An antibody Fv against the tRNA-intron lyase of Nosema bombycis

Target lyase sequence: MVSLKSYAESLGFFVSDGFKYGVDLLLYTDHPSKVHSKYALLLDRNQSFFEIVAIQRVCCSVNKRLIFVKENEGKYEFYWIRRSINLNKKWDE

Starting heavy and light chains: VH: QVQLVESGAEVKKPGSSVKVSCKASGGTFSRLAFSWVRQAPGQGPEWMGGITPIFGTTKYAPKFQGRVTITADDFAGTVYMELSSLRSEDTAMYYCAKRLPFFFDLTPDVWGKGTTVTVSS VL: QSVLTQPPSVSAAPGQKVTISCSGSSSNIGGGFVSWYQQLPGTAPKLLIYDNNYRPSGIPDRFSGSKSGTSATLGITGLQTGDEADYYCGTEDFSGSDYYVFGGGTKLTVL

In silico complex, binder last:
Amino acid sequence: MVSLKSYAESLGFFVSDGFKYGVDLLLYTDHPSKVHSKYALLLDRNQSFFEIVAIQRVCCSVNKRLIFVKENEGKYEFYWIRRSINLNKKWDE
Amino acid sequence: QVQLVESGAEVKKPGSSVKVSCKASGGTFSRLAFSWVRQAPGQGPEWMGGITPIFGTTKYAPKFQGRVTITADDFAGTVYMELSSLRSEDTAMYYCAKRLPFFFDLTPDVWGKGTTVTVSS
Amino acid sequence: QSVLTQPPSVSAAPGQKVTISCSGSSSNIGGGFVSWYQQLPGTAPKLLIYDNNYRPSGIPDRFSGSKSGTSATLGITGLQTGDEADYYCGTEDFSGSDYYVFGGGTKLTVL
Repeated sequence: MVSLKSYAESLGFFVSDGFKYGVDLLLYTDHPSKVHSKYALLLDRNQSFFEIVAIQRVCCSVNKRLIFVKENEGKYEFYWIRRSINLNKKWDE
Repeated sequence: QVQLVESGAEVKKPGSSVKVSCKASGGTFSRLAFSWVRQAPGQGPEWMGGITPIFGTTKYAPKFQGRVTITADDFAGTVYMELSSLRSEDTAMYYCAKRLPFFFDLTPDVWGKGTTVTVSS
Repeated sequence: QSVLTQPPSVSAAPGQKVTISCSGSSSNIGGGFVSWYQQLPGTAPKLLIYDNNYRPSGIPDRFSGSKSGTSATLGITGLQTGDEADYYCGTEDFSGSDYYVFGGGTKLTVL
């Protein structure tokens, strides 16, 4: 299985680490000197609902889409985490 | 870089169906996502739907849900749009477009030249 | 009635500046990314601005975009006769199933 970084690069994104935002990777749709990152990728590590909501609020505040990533049978699965997350609801998708 | 060529113009009768193809070249087809957009004479563009072939997912505008089917053939490097139950108001230029970027973004980026579908009795 | 509202026409002289507005809602412009398209007569639309304010390679910097709240604006400075075209805003709409919407268009006349 290729790394998530290599996979994102193969799809045409520029990639940097996302530690500042509590995520794994930041994806840029053009060179980072020209644009801000648009997507924040968070690998599934059994994070709690509240951890993911906190990350989502940060991503929204800086106009980034939070993408949750699962590894399943040698493939990556991508889930866009939307602004409508309710803190009182389970998150299961 | 990526180039998109729609199939030739068609004249159809009301109640029939049309299937337009879009050949993509100049890129890796499996890494592209596509939209279909139409434009009636003298009017603005109207997004019909899109497909992300690598994930096998489609999305359709509410206006066209149930009448439009979008498919892809990775081997042929081609995307198809089929519109059924044609009416005279379906007379338009039909464009295929690739999207920017392929993750969860429906935005048309590079457009084909378009092809005319005329529906007349 | 279009989901995104644009003025039907604007005009200005060569060398002047013009702005074109696009009004939407919290379920589209407010929560999403706005693009702008130029359509010259007899041609397909061409992407001018994406992600609110970025220009694709080859688009001159006299074209600019901005977004505030549920509205977006295309700015064009140093108008040229070749800028005479129809201009459309576009964005995703999230009010139901996700889909893409365009404004009704603005005809720019360069006098």

The site combines a hydrophobic patch, formed by the target's L11, F13, I67, F78, Y79 and W80, with the basic residues K38, R65 and R82. At the start, heavy F102, F103 and F104 in CDR-H3 cover the patch, while acidic side chains from both antibody chains pair with the basic ones. Antibody residues are labelled heavy or light and numbered sequentially along each chain; unlabelled residues belong to the target.

All structures and outcomes here come from computational prediction, not measurement. Each trial edits the best design so far, called the parent.

1. Light Y54→T replaces a CDR-L2 tyrosine that rests on V35 and hydrogen-bonds to the backbone of H36. The predicted outcome for engagement of the target is a large loss. The variant cannot be placed reliably on the target. Threonine keeps a hydroxyl but probably lacks the reach and packing surface of the ring.

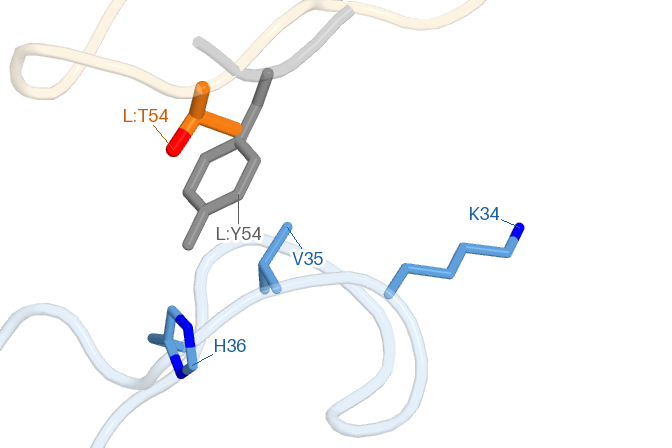
Light Y54→T beside target K34, V35 and H36, with the old side chain gray, the new one orange and the target's residues blue. Each close-up shows one of several predicted models, with close polar atoms joined by dashes; the text goes by what most predictions agree on, which may be fewer bonds.

2. Heavy F55→M replaces a CDR-H2 ring that lies against F78. The variant is predicted to be a worse binder than the parent. Methionine still reaches F78, so the contacts alone do not explain the loss, though a flexible chain may match that aromatic surface less well than a ring does.

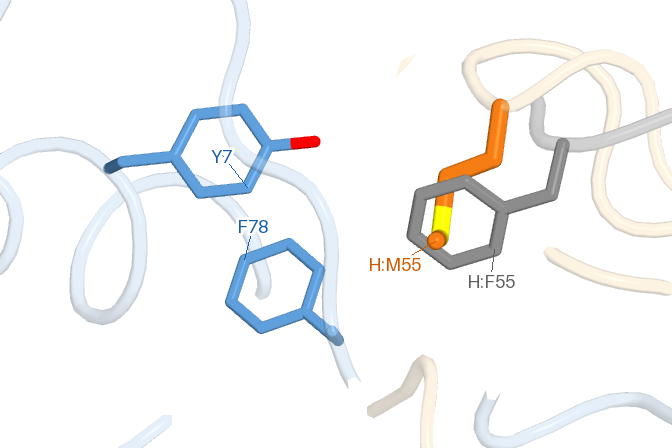
Heavy F55→M with target Y7 and F78.

3. Heavy F103→Y/heavy F104→Q/light D51→E alters three contact residues. Heavy F103 touches L11 and F78; heavy F104 lies against I67, F78, Y79 and W80, with a backbone hydrogen bond to R65; light D51 forms a salt bridge with K38. Predicted recognition of the target is far poorer. No dependable arrangement of the complex emerges. Polar groups on the hydrophobic patch are a plausible cause, but the edits cannot be separated.

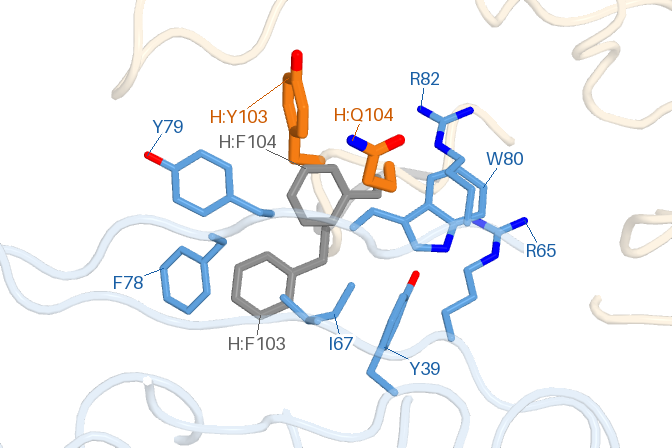
Heavy F103→Y/heavy F104→Q laid onto the parent's pose, near target R65, I67, F78, Y79 and W80.

4. Heavy A33→G/heavy L100→Y/heavy P101→D changes two residues without a steady target contact and a CDR-H3 proline that touches F13. Predicted affinity stands above that of the parent, and all three edits are carried forward. The antibody shifts, and heavy D101 forms a salt bridge with K38, hydrogen-bonds to Y39 and lies against T29. The backbones of heavy F104 and heavy D105 also bond to Y39. Heavy Y100 only grazes T29 and K38, and heavy G33 stays out of contact. The new polar network probably contributes, although this trial does not isolate it.

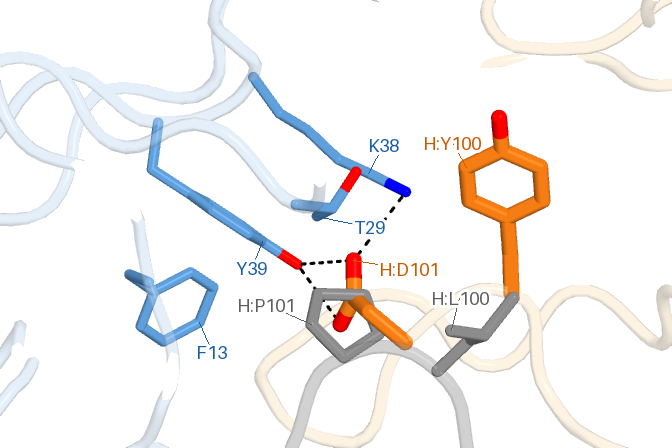
Heavy L100→Y/heavy P101→D with target F13, T29, K38 and Y39.

5. Heavy K59→A/heavy F103→M/light Y54→L spans three loops. Heavy K59 hydrogen-bonds to the backbone of E93, heavy F103 now sits among F13, Y39, F78 and W91, and light Y54 touches H36. The variant's modelled binding underperforms the parent's by a wide margin. Its placement is too uncertain to assign contacts. Losing two interface rings may be the main cost, though the lysine's hydrogen bond could matter too.

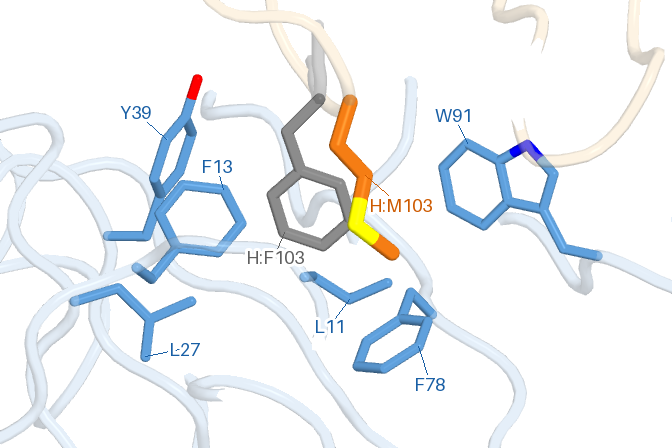
Heavy F103→M among target L11, F13, L27, Y39, F78 and W91.

6. Heavy F102→I replaces a ring that contacts L11, F13 and W91. The computed outcome for engagement is an improvement, and the variant becomes the parent. Isoleucine keeps only L11, but elsewhere heavy K59 gains a salt bridge with D92, heavy F55 meets E93 and heavy R31 meets G12. A smaller hydrophobic side chain may let the neighbouring loops settle more favorably on the target.

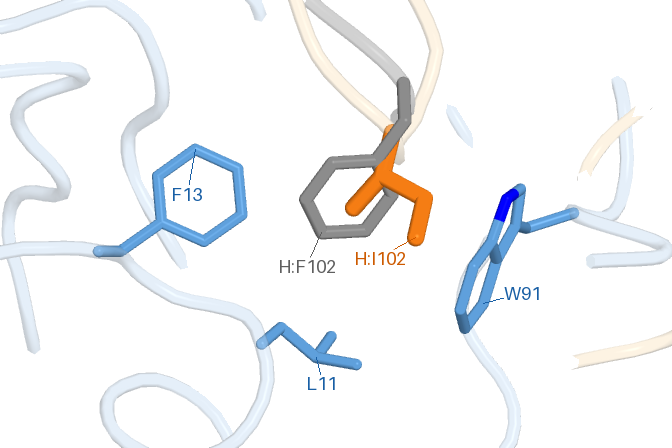
Heavy F102→I with target L11, F13 and W91.

7. Heavy I102→L/light Y54→N/light F94→Y changes residues that touch, respectively, L11, both H36 and N63, and both W80 and R82. The variant is expected to be a far worse binder than the parent. Heavy L102 retains L11, and light Y94 keeps its partners and adds a hydrogen bond to R65, but light N54 touches only V35. Suspicion falls on light position 54, where threonine alone was costly, though the other edits may contribute.

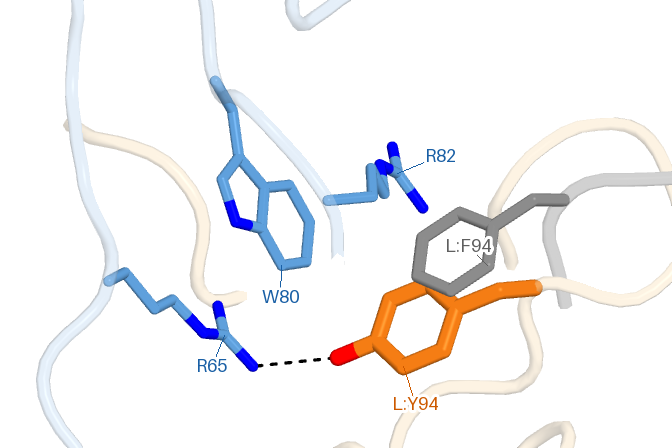
Light F94→Y with target R65, W80 and R82.

8. Heavy Y100→F/light G30→E/light E92→D alters a tyrosine now resting on T29 and K38, a CDR-L1 glycine with no steady contact, and a CDR-L3 glutamate that brushes R65 and W80. Predicted recognition is better, and all three edits pass into the parent. Light E30 forms a salt bridge with R83, heavy F100 keeps both partners, and light D92 just reaches W80. The backbone of heavy I102 also gains a hydrogen bond to W91. The added charge pair is an attractive explanation, but no edit is tested alone.

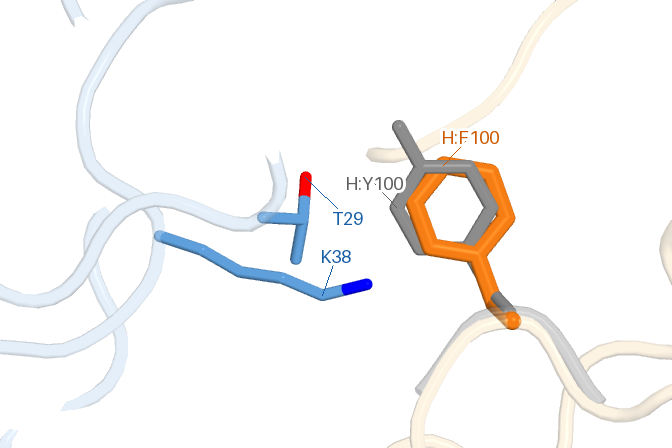
Heavy Y100→F with target T29 and K38.

9. Heavy F103→W/light E30→D/light F33→A enlarges one side chain and shortens two. Heavy F103 contacts F13, Y39, I67, F78 and W91; light E30 pairs with R83; light F33 lies across N63, K64, R65 and W80. Predicted affinity stands below that of the parent. The tryptophan adds L11, L27 and L41 but gives up W91, the aspartate keeps the salt bridge, and the alanine scarcely reaches R65. Lost light-chain packing and lost backbone bonds to W91 may outweigh anything the larger ring offers.

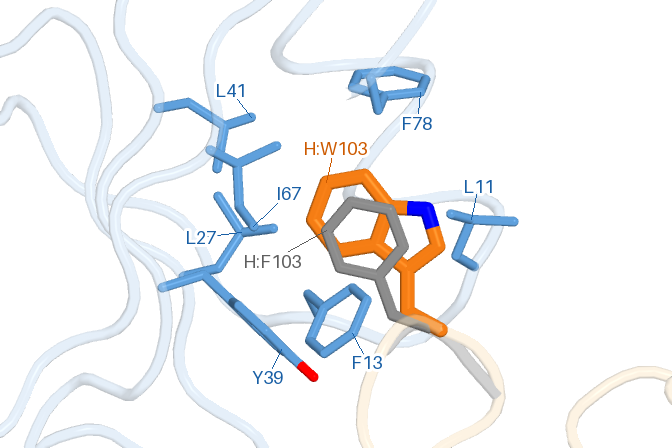
Heavy F103→W among target L11, F13, L27, Y39, L41, I67 and F78.

10. Heavy D101→G removes a side chain that pairs with K38, hydrogen-bonds to Y39 and touches F13. The variant's predicted binding greatly underperforms the parent's. Glycine keeps only a marginal contact with Y39, and heavy F55, heavy T57 and heavy F100 each lose a partner. This single edit suggests that the carboxylate anchors the loop, although glycine's flexibility may add to the cost.

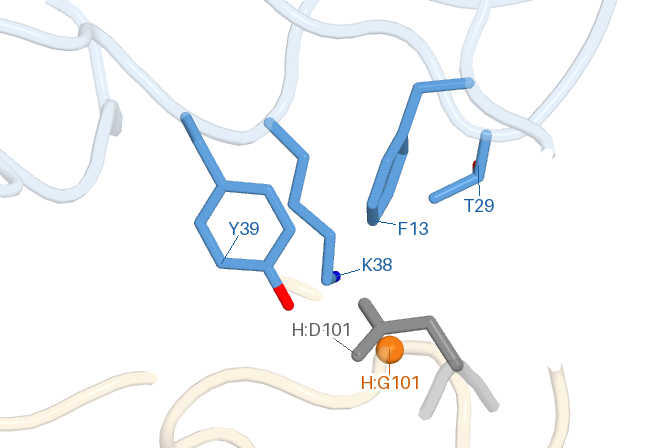
Heavy D101→G with target F13, T29, K38 and Y39.

11. Heavy F104→G removes a ring surrounded by Y39, I67, F78, Y79, W80, K90 and W91. The predicted outcome for engagement is a large loss. Glycine only grazes W80, and the antibody moves on the target. The ring appears to be a central hydrophobic anchor, and a new salt bridge between heavy D101 and R65 does not make up for it.

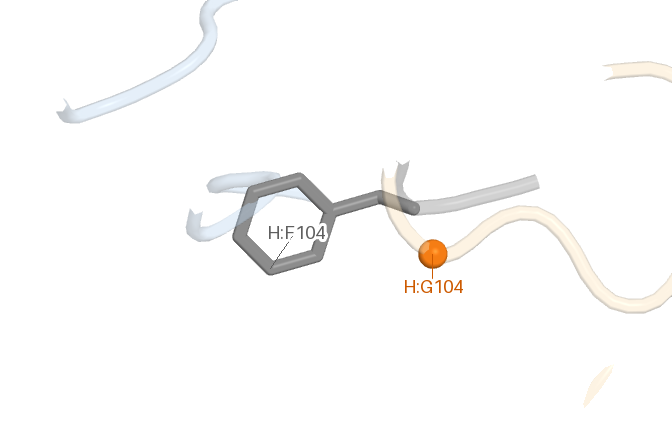
Heavy F104→G, with the parent laid onto the variant's pose.

12. Light F33→E puts an acid in place of the ring that covers N63, K64, R65 and W80. The variant is modelled as a far worse binder than the parent. Glutamate forms a salt bridge with R65, but the ring's packing disappears, as do the bridges from heavy D105 to R65 and from light E30 to R83. Despite its basic neighbours, this position seems to need a broad nonpolar face more than another charge.

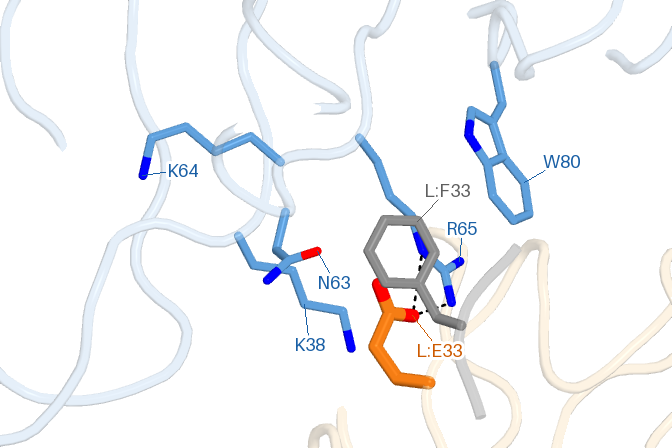
Light F33→E with target K38, N63, K64, R65 and W80.

13. Heavy D101→T/heavy F103→V/light D51→E changes the acid that holds K38 and Y39, a ring in the hydrophobic patch, and an aspartate now bonded to N63 and R65. Computed recognition is far poorer. In a shifted pose, heavy T101 touches F13 and T29 without the former polar bonds, heavy V103 keeps only F13 and W91, and light E51 moves to T29 and K38. Lost charge pairing and reduced packing probably both contribute.

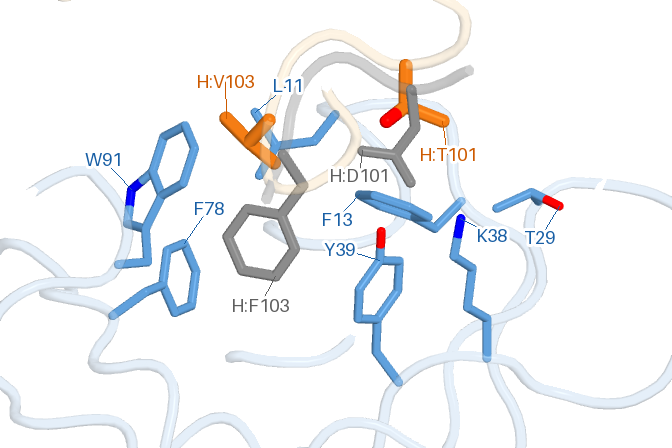
Heavy D101→T/heavy F103→V with target F13, T29, K38, Y39, F78 and W91.

14. Heavy F55→Y/heavy F103→N/light N52→H alters a ring lying on L11, W91 and E93, another set among F13, Y39, I67, F78 and W91, and an asparagine hydrogen-bonded to N63. Predicted affinity stands far below that of the parent. The antibody shifts, leaving heavy Y55 in faint contact with Y7 and L11, heavy N103 skimming L11 and F13, and light H52 without a steady partner. A small amide is probably ill suited to the aromatic pocket, though its share of the loss is unknown.

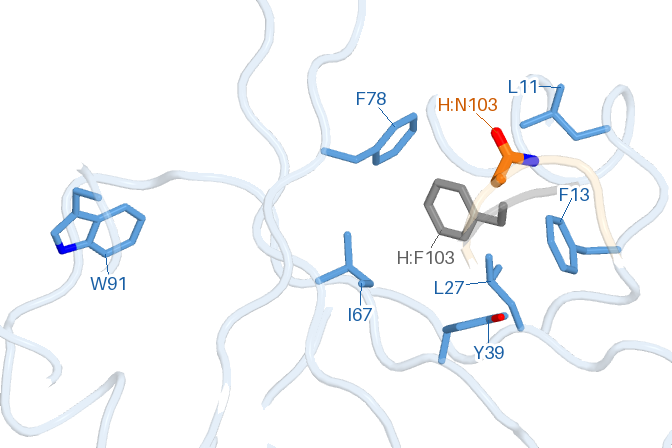
Heavy F103→N among target L11, F13, Y39, I67, F78 and W91.

15. Heavy D101→R reverses the charge of the residue bonded to K38 and Y39. The variant's modelled binding falls far short of the parent's. Arginine lies against T29 and hydrogen-bonds to its backbone, both original bonds are gone, and the pose changes. A long cation beside K38 is likely unfavorable, and together with the glycine result this points to a need for the acid.

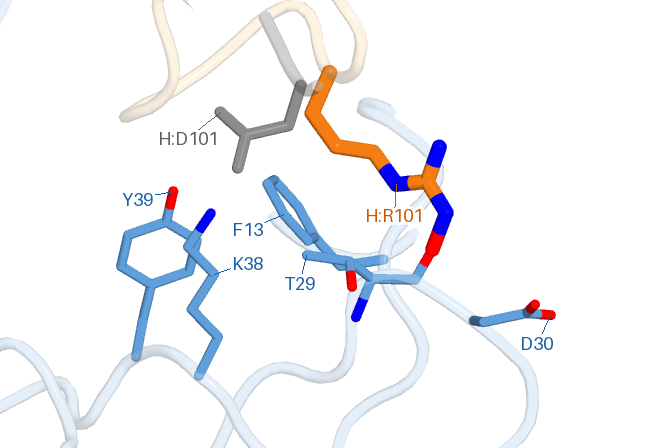
Heavy D101→R with target F13, T29, D30, K38 and Y39.

16. Heavy F100→P/heavy I102→F/light E30→G replaces the ring on T29 and K38, and restores the starting residues at positions that now contact L11 and W91, and R83, respectively. The predicted outcome for engagement is a loss. Proline hardly reaches K38, heavy F102 touches L11 without the backbone bond to W91, and glycine cannot form the R83 salt bridge. Each edit removes an interaction, so any of them may be responsible.

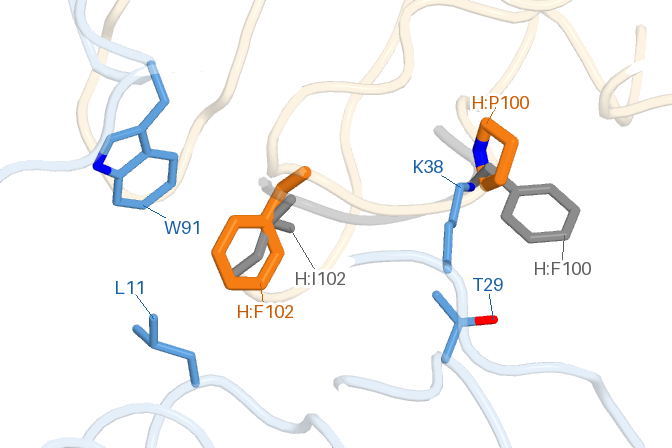
Heavy F100→P/heavy I102→F with target L11, T29, K38 and W91.

The best design overall is that of trial 8, which differs from the start by heavy A33→G/heavy L100→F/heavy P101→D/heavy F102→I/light G30→E/light E92→D. It is predicted to bind far better than the starting antibody, and its interface is modelled with confidence.

Final sequences: VH: QVQLVESGAEVKKPGSSVKVSCKASGGTFSRLGFSWVRQAPGQGPEWMGGITPIFGTTKYAPKFQGRVTITADDFAGTVYMELSSLRSEDTAMYYCAKRFDIFFDLTPDVWGKGTTVTVSS VL: QSVLTQPPSVSAAPGQKVTISCSGSSSNIEGGFVSWYQQLPGTAPKLLIYDNNYRPSGIPDRFSGSKSGTSATLGITGLQTGDEADYYCGTDDFSGSDYYVFGGGTKLTVL

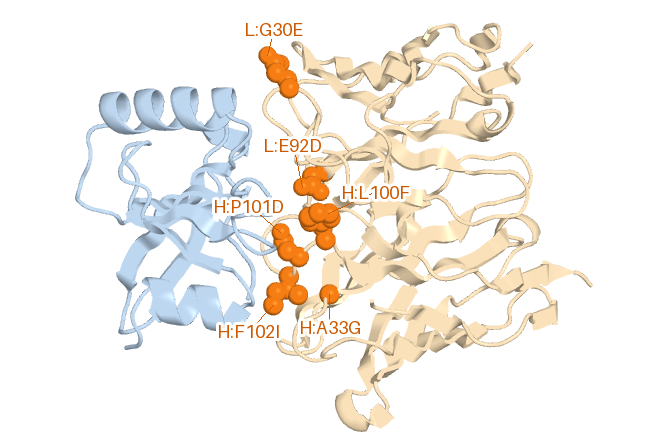
The whole final complex, with the target pale blue, the antibody pale orange and the side chains that differ from the start as orange spheres.

The predictions favor a binder that fills the target's hydrophobic patch with rings and meets the surrounding basic residues with well-placed acids. CDR-H3 carries the core. Single edits support a phenylalanine at heavy 104 against I67, F78, Y79 and W80, an aspartate at heavy 101 for K38 and Y39, and isoleucine over phenylalanine at heavy 102 beside L11. Phenylalanine also appears preferred at heavy 103: every variant replacing it fares worse, though always with other edits present.

Around this core, the predictions favor aromatic side chains at light 33, light 54 and heavy 55. A ring at heavy 100 and a glutamate at light 30, facing R83, belong to the best design, but their separate contributions are untested. The changes to avoid are removing or reversing the charge at heavy 101, putting small or polar residues into the hydrophobic patch, and trading a well-packed ring for a salt bridge simply because a basic residue lies nearby.